This site on TsaE, a tRNA threonylcarbamoyladenosine biosynthesis protein, posed a mixed chemical problem. Leucine, alanine, proline and tyrosine side chains lay among acidic residues and exposed backbone groups, so a binder had to cover nonpolar surface without stranding the polar atoms beside it. All structures and outcomes below came from a structure prediction model rather than from measurement, and real binding may differ.

Target sequence: MKLTFSYDELPEAARRFWETFPDKQVFALDGEMGAGKTTFVKALCAAQGVEDATASPTFSIINEYRFKNGGQQERIIYHLDLYRLRSLEEAAGAGVEDCLYHPDAICFVEWPEIIEPLLPADTVYVFLSVTPDQKRRIVAGSARPGDLTPSPQ

Starting minibinder: SQEEKNREILKVYEMIMKRQLKRAEAKGKSTKLIYEILRRVDYGLKNIKEFDEKSYKELKALFQEQMKNA

The binder had 70 residues, and every higher residue number below belongs to the target. Binder helix 1 laid I9, V12, Y13, M15 and I16 across a patch that included target L88, A92, P117 and L118, while K11, R19 and R23 paired with E89, E97 and D98, respectively. Helix 2 contributed K32, L33 and R40. Each variant was built on the current lead, initially this design.

## Variant 1: I16F+E36P

The predicted effect of I16F+E36P on binding, judged against the starting design, was a large reduction. I16 had nestled against target A92, E97 and L118, whereas E36 only grazed Y101 and A121. The variant could not be placed reliably. The aromatic ring may have fitted poorly, or proline may have disrupted helix 2.

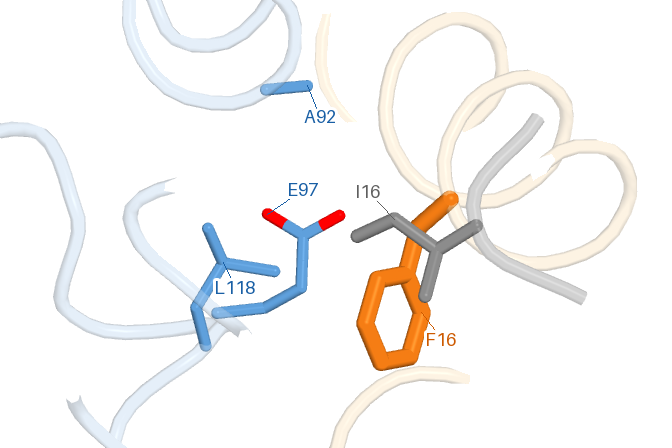
I16F near target A92, E97 and L118, with the old side chain gray, the new one orange and target residues blue. Dashes in these pictures mark polar contacts in a single prediction; the text follows the consensus of the predictions, so the two can differ.

## Variant 2: E8Y+R23K

The affinity of E8Y+R23K was estimated to be lower than that of the current lead. E8 had hydrogen-bonded to the backbone of target L88 and E89; tyrosine lay against both but kept only the E89 bond. K23 preserved the salt bridge to D98. Elsewhere, K11 lost its bridge to E89, and new contacts from Q20 to D98 and E36 to Y101 apparently did not compensate.

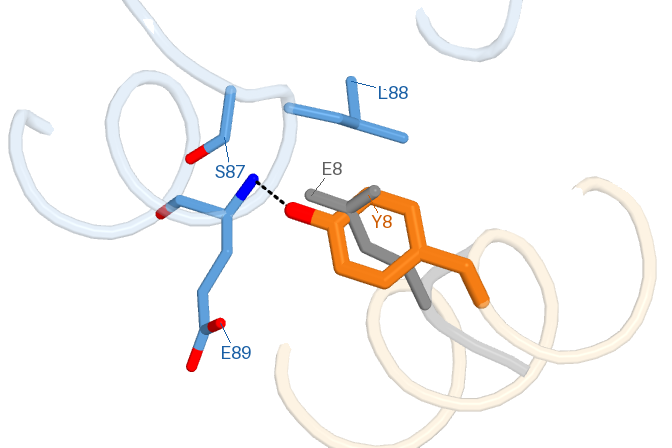
E8Y beside target S87, L88 and E89.

## Variant 3: I16E+R23A

For I16E+R23A, the prediction was, in short, much worse. No dependable binding geometry emerged. Glutamate would put a negative charge where I16 had touched target E97 and L118, and alanine could not replace the R23 salt bridge to D98. Either change could plausibly have hurt.

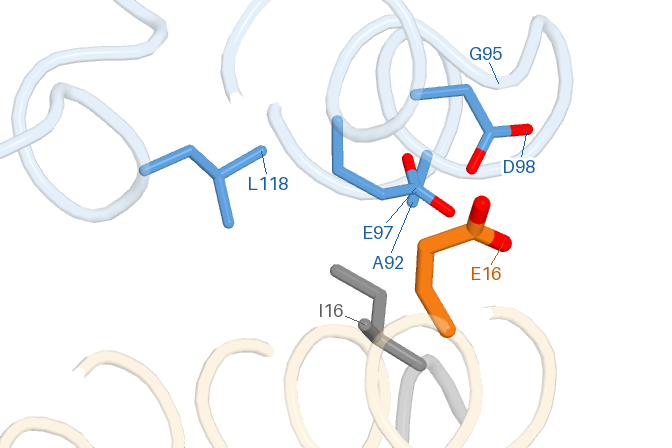
I16E overlaid on the earlier pose, with target A92, E97, D98 and L118.

## Variant 4: K32S+L33E

The computed effect of K32S+L33E was a reduction in binding relative to the current lead. K32 had contacted target Y101 and paired with D122, while L33 rested on E97 and Y101. The variant's placement was uncertain, but removing a salt bridge and burying a charge were both likely costs.

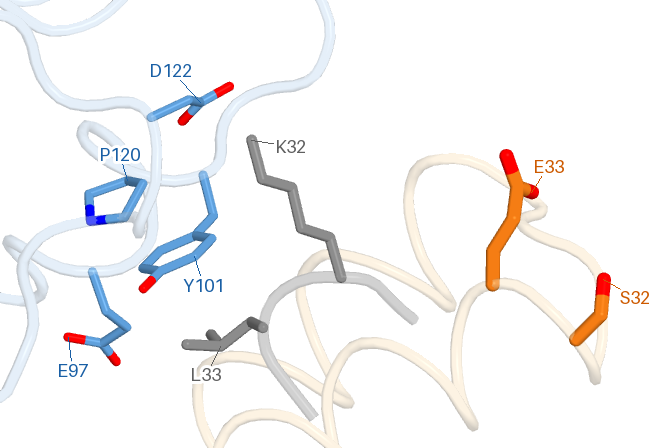
K32S+L33E overlaid on the earlier pose, with target E97, Y101, P120 and D122.

## Variant 5: I16L+E36R

I16L+E36R had an estimated affinity far below that of the current lead. The model found no convincing arrangement. Leucine matches isoleucine in size and hydrophobicity but branches differently, so the fit against target A92, E97 and L118 may have depended on shape. The charge reversal at position 36 could also have been responsible.

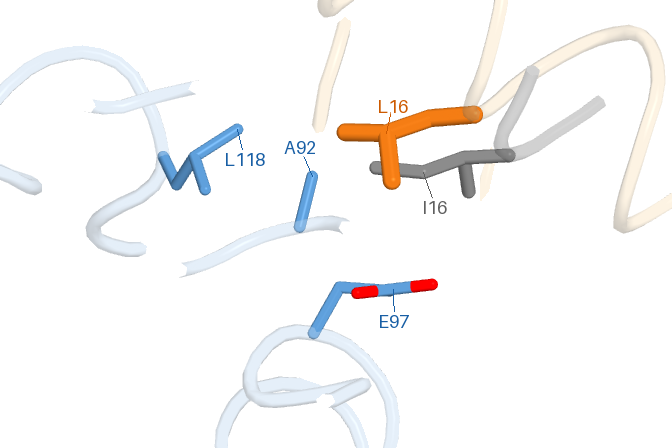
I16L beside target A92, E97 and L118.

## Variant 6: E14L+L33E

Put briefly, E14L+L33E was predicted to be much worse. E14 had made no consistent target contact, whereas L33 had covered parts of target E97 and Y101. Charge at position 33 was therefore the likelier cause, although the complex was too uncertain to inspect and E14L may have contributed.

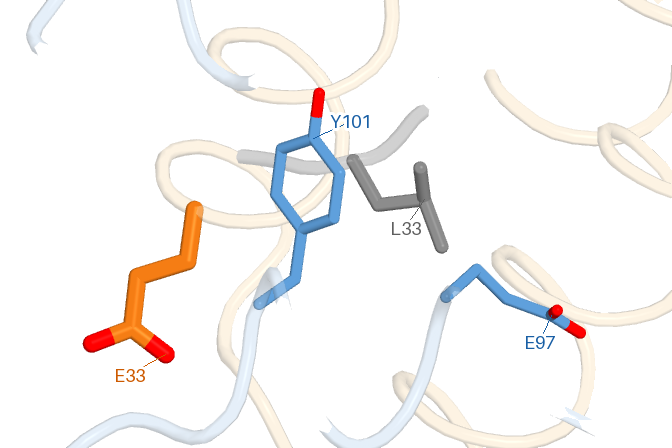
L33E overlaid on the earlier pose, with target E97 and Y101.

## Variant 7: M15L+L33D

Judged against the current lead, M15L+L33D reduced predicted binding. M15 had rested on target A92, and leucine at least kept that position nonpolar. Aspartate, like glutamate, would set a carboxylate beside target E97. No reliable structure was available to check this explanation.

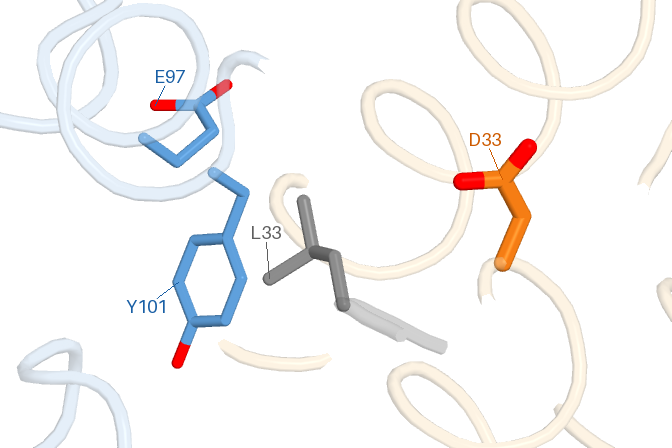
L33D overlaid on the earlier pose, with target E97 and Y101.

## Variant 8: R19G+E36L

The affinity of R19G+E36L was estimated to be far lower than the current lead's. R19 had both hydrogen-bonded to the target A92 backbone and paired with E97. Glycine could replace neither side-chain interaction and tends to destabilize helices, which may explain why the variant had no well-defined position. The contribution of E36L was not isolated.

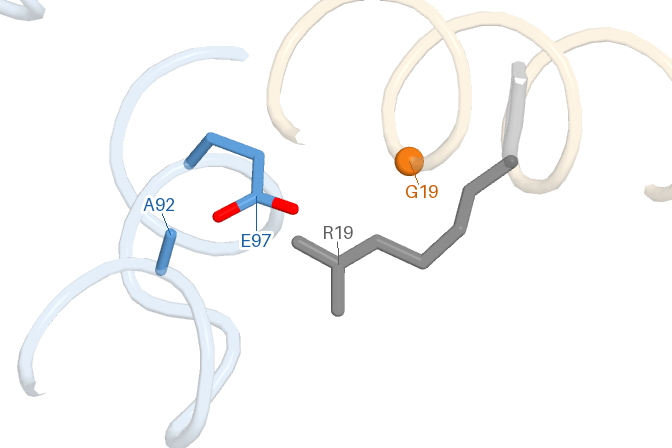
R19G overlaid on the earlier pose, with target A92 and E97.

## Variant 9: E58R+Q64R

The prediction for E58R+Q64R was, in brief, much better. Neither helix 3 position contacted the target consistently before or after the swaps. Elsewhere, E36 settled against target Y101, and R40 gained a salt bridge and a backbone hydrogen bond to E116. Added positive charge may have suited the acidic site, but direct contacts did not explain the gain. Both swaps were carried forward in the new lead.

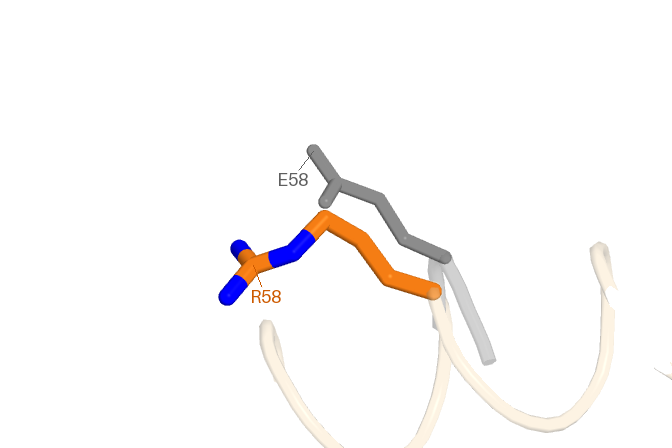
E58R, with no target residue near enough to be drawn.

## Variant 10: E8M+I16K

The modelled effect of E8M+I16K on binding was a large reduction from the new lead. M8 touched target E89 but lacked both backbone hydrogen bonds made by E8. K16 paired with E97 and hydrogen-bonded to the A92 backbone, yet lost the isoleucine's contact with L118, and the binder adopted a different pose. A new salt bridge thus did not guarantee a better design.

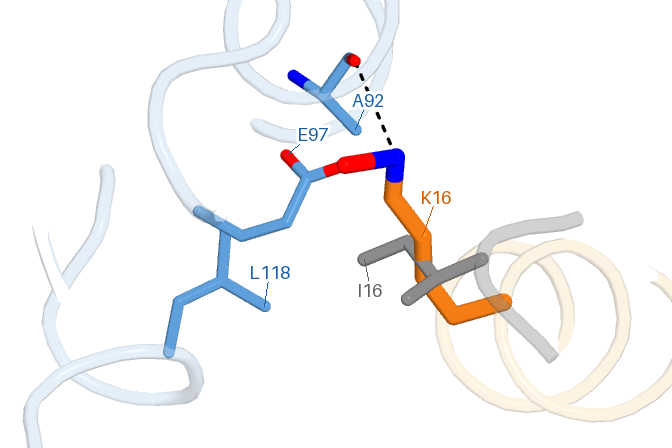
I16K beside target A92, E97 and L118.

## Variant 11: K11E+L33M

For K11E+L33M, estimated affinity fell far below that of the current lead. K11 had lain against target E89 and formed a salt bridge with it, whereas E11 made no lasting contact. M33 still touched E97 and Y101, as leucine had. The contacts pointed toward the charge reversal, without clearing the methionine.

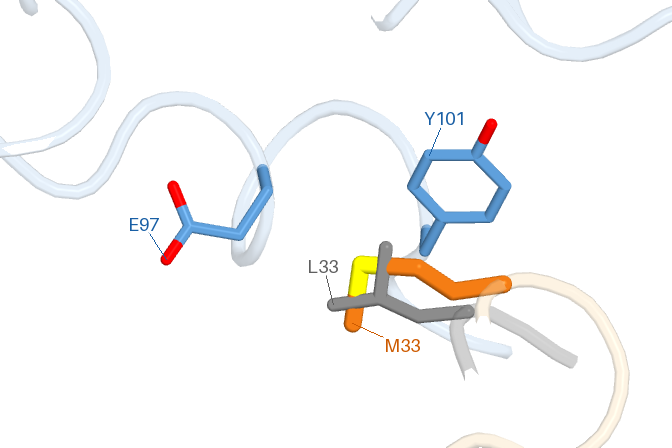
L33M beside target E97 and Y101.

## Variant 12: R39V+R40S

In sum, R39V+R40S was predicted to be much worse. Position 39 had no stable target contact in either form. R40, however, had hydrogen-bonded to the backbone of target E116, P117 and L119 and paired with the E116 carboxylate. Serine, presumably too short for that network, instead touched Y101 and P120. K32 and E36 also lost their contacts, although I16 reached A92 and I37 reached Y101.

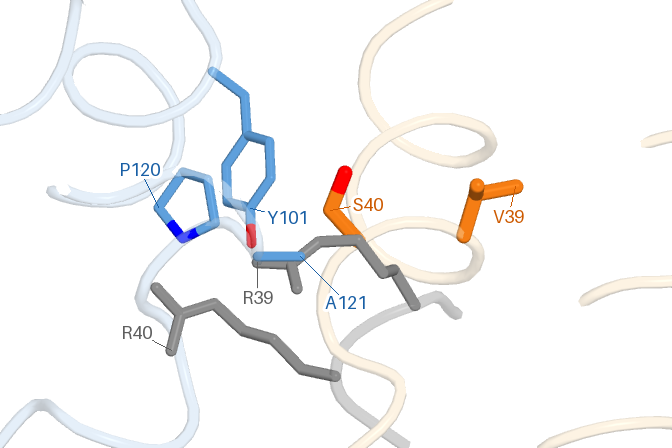
R39V+R40S with the old binder overlaid on the new pose, near target Y101, P120 and A121.

## Variant 13: K11E+L33K

Against the current lead, K11E+L33K produced a large reduction in predicted binding. The model could not settle on a placement. E11 again removed the positive partner of target E89, while K33 put a charge where leucine had met E97 and Y101. Any attraction between lysine and E97 was apparently insufficient to rescue the pair.

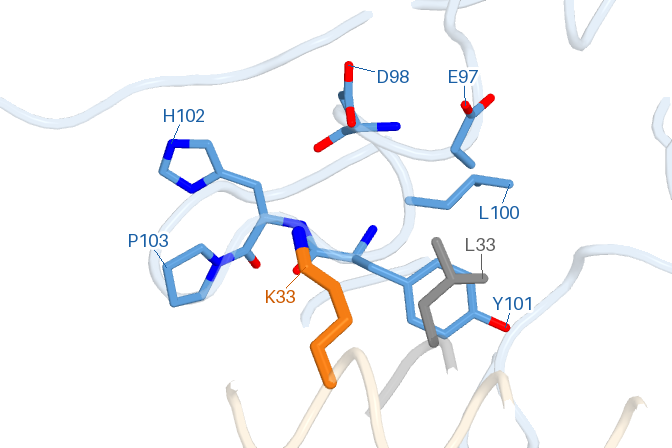
L33K overlaid on the earlier pose, with target residues including E97, D98 and Y101.

## Variant 14: I9M+V12H

The affinity of I9M+V12H was estimated to be much lower than the current lead's. M9 retained target P117 but lost L88, while H12 retained L88 but lost E89, and the binder sat differently. Compact branched side chains may have fitted this patch better than flexible methionine and larger, more polar histidine.

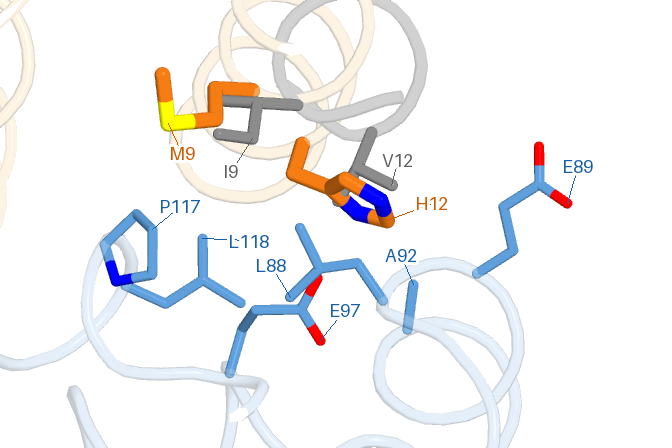
I9M+V12H near target L88, E89, A92, P117 and L118.

## Variant 15: S30D+L33I

S30D+L33I was, simply put, much better in the prediction. Loop residue S30 had only brushed target Y101, and L33 had rested on E97 and Y101; neither replacement kept a steady contact. The pose shifted, with helix 3 residue Y56 hydrogen-bonding to E116 and meeting P117, and V12 reaching A92. The I9–L88 and K32–Y101 contacts and the K11–E89 salt bridge were lost. The gain probably reflected this repositioning and could not be assigned to either swap. Both were carried forward in the new lead.

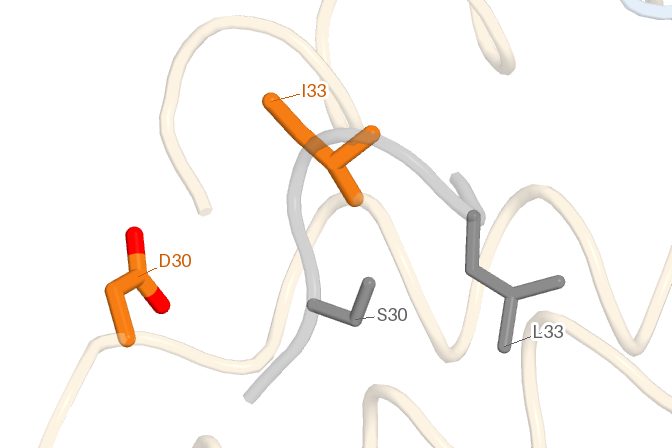
S30D+L33I with the old binder overlaid on the new pose and no target residue near enough to be drawn.

## Variant 16: E8I+R19Y

The expected effect of E8I+R19Y, judged against this lead, was a large reduction in binding. No trustworthy complex was obtained. Isoleucine could not reproduce the E8 hydrogen bonds to the target L88 and E89 backbone, nor tyrosine the R19 salt bridge to E97, so two polar anchors were probably lost together.

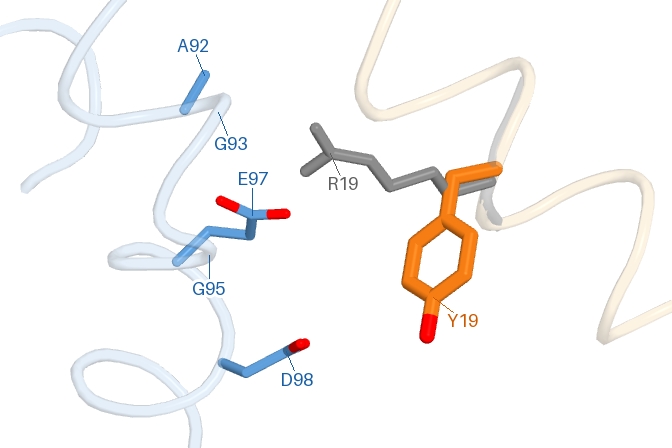
R19Y overlaid on the earlier pose, with target A92, G93, E97 and D98.

## Variant 17: V12W+F63W

V12W+F63W had an estimated affinity far below the current lead's. V12 had touched target L88, E89 and A92; tryptophan kept L88 and reached A91, I114, I115 and L118. W63 retained the phenylalanine's contacts with Y101 and L118. However, E8 lost both backbone hydrogen bonds and Y56 lost its bond to E116, suggesting that the added bulk displaced polar partners.

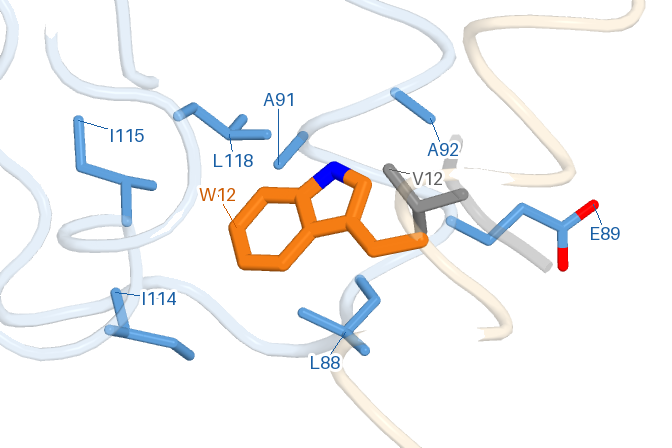
V12W among target L88, A91, I114, I115 and L118.

## Final design and interface preferences

The best design was variant 15, which carried S30D+L33I+E58R+Q64R and was predicted to bind far better than the start.

Final sequence: SQEEKNREILKVYEMIMKRQLKRAEAKGKDTKIIYEILRRVDYGLKNIKEFDEKSYKRLKALFREQMKNA

Its interface was modelled with confidence and ran along helices 1 and 3, with no steady contribution from helix 2. Of the four swapped residues, only R64 held a consistent target contact.

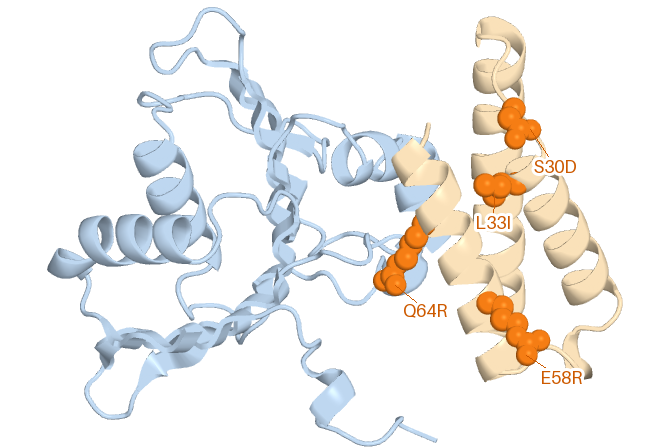
The whole final complex, with the target pale blue, the binder pale orange and side chains that differ from the start as orange spheres.

On helix 1, the predictions favored nonpolar I9, V12, M15 and I16, together with aromatic Y13, over target L88, A92, P117 and L118. Around these, they favored an acidic hydrogen-bond acceptor at position 8 for the L88 and E89 backbone, and long basic side chains at 19 and 23 for E97 and D98. On helix 3, the preferred pose placed hydrophobic F63 and M67 against target Y101, Y56 and K60 at E116 and P117, R64 at the L119 backbone, and K68 opposite D122.

Because swaps came in pairs, individual preferences remained inferences. The predictions disfavored variants that replaced E8, I16 or R19, or enlarged V12. While helix 2 faced the target, they also disfavored those with a charge at 33, an acid at 11 or no arginine at 40. Overall, they favored a closely fitted nonpolar center, bordered by backbone hydrogen bonds and by positive charges facing the target's acids.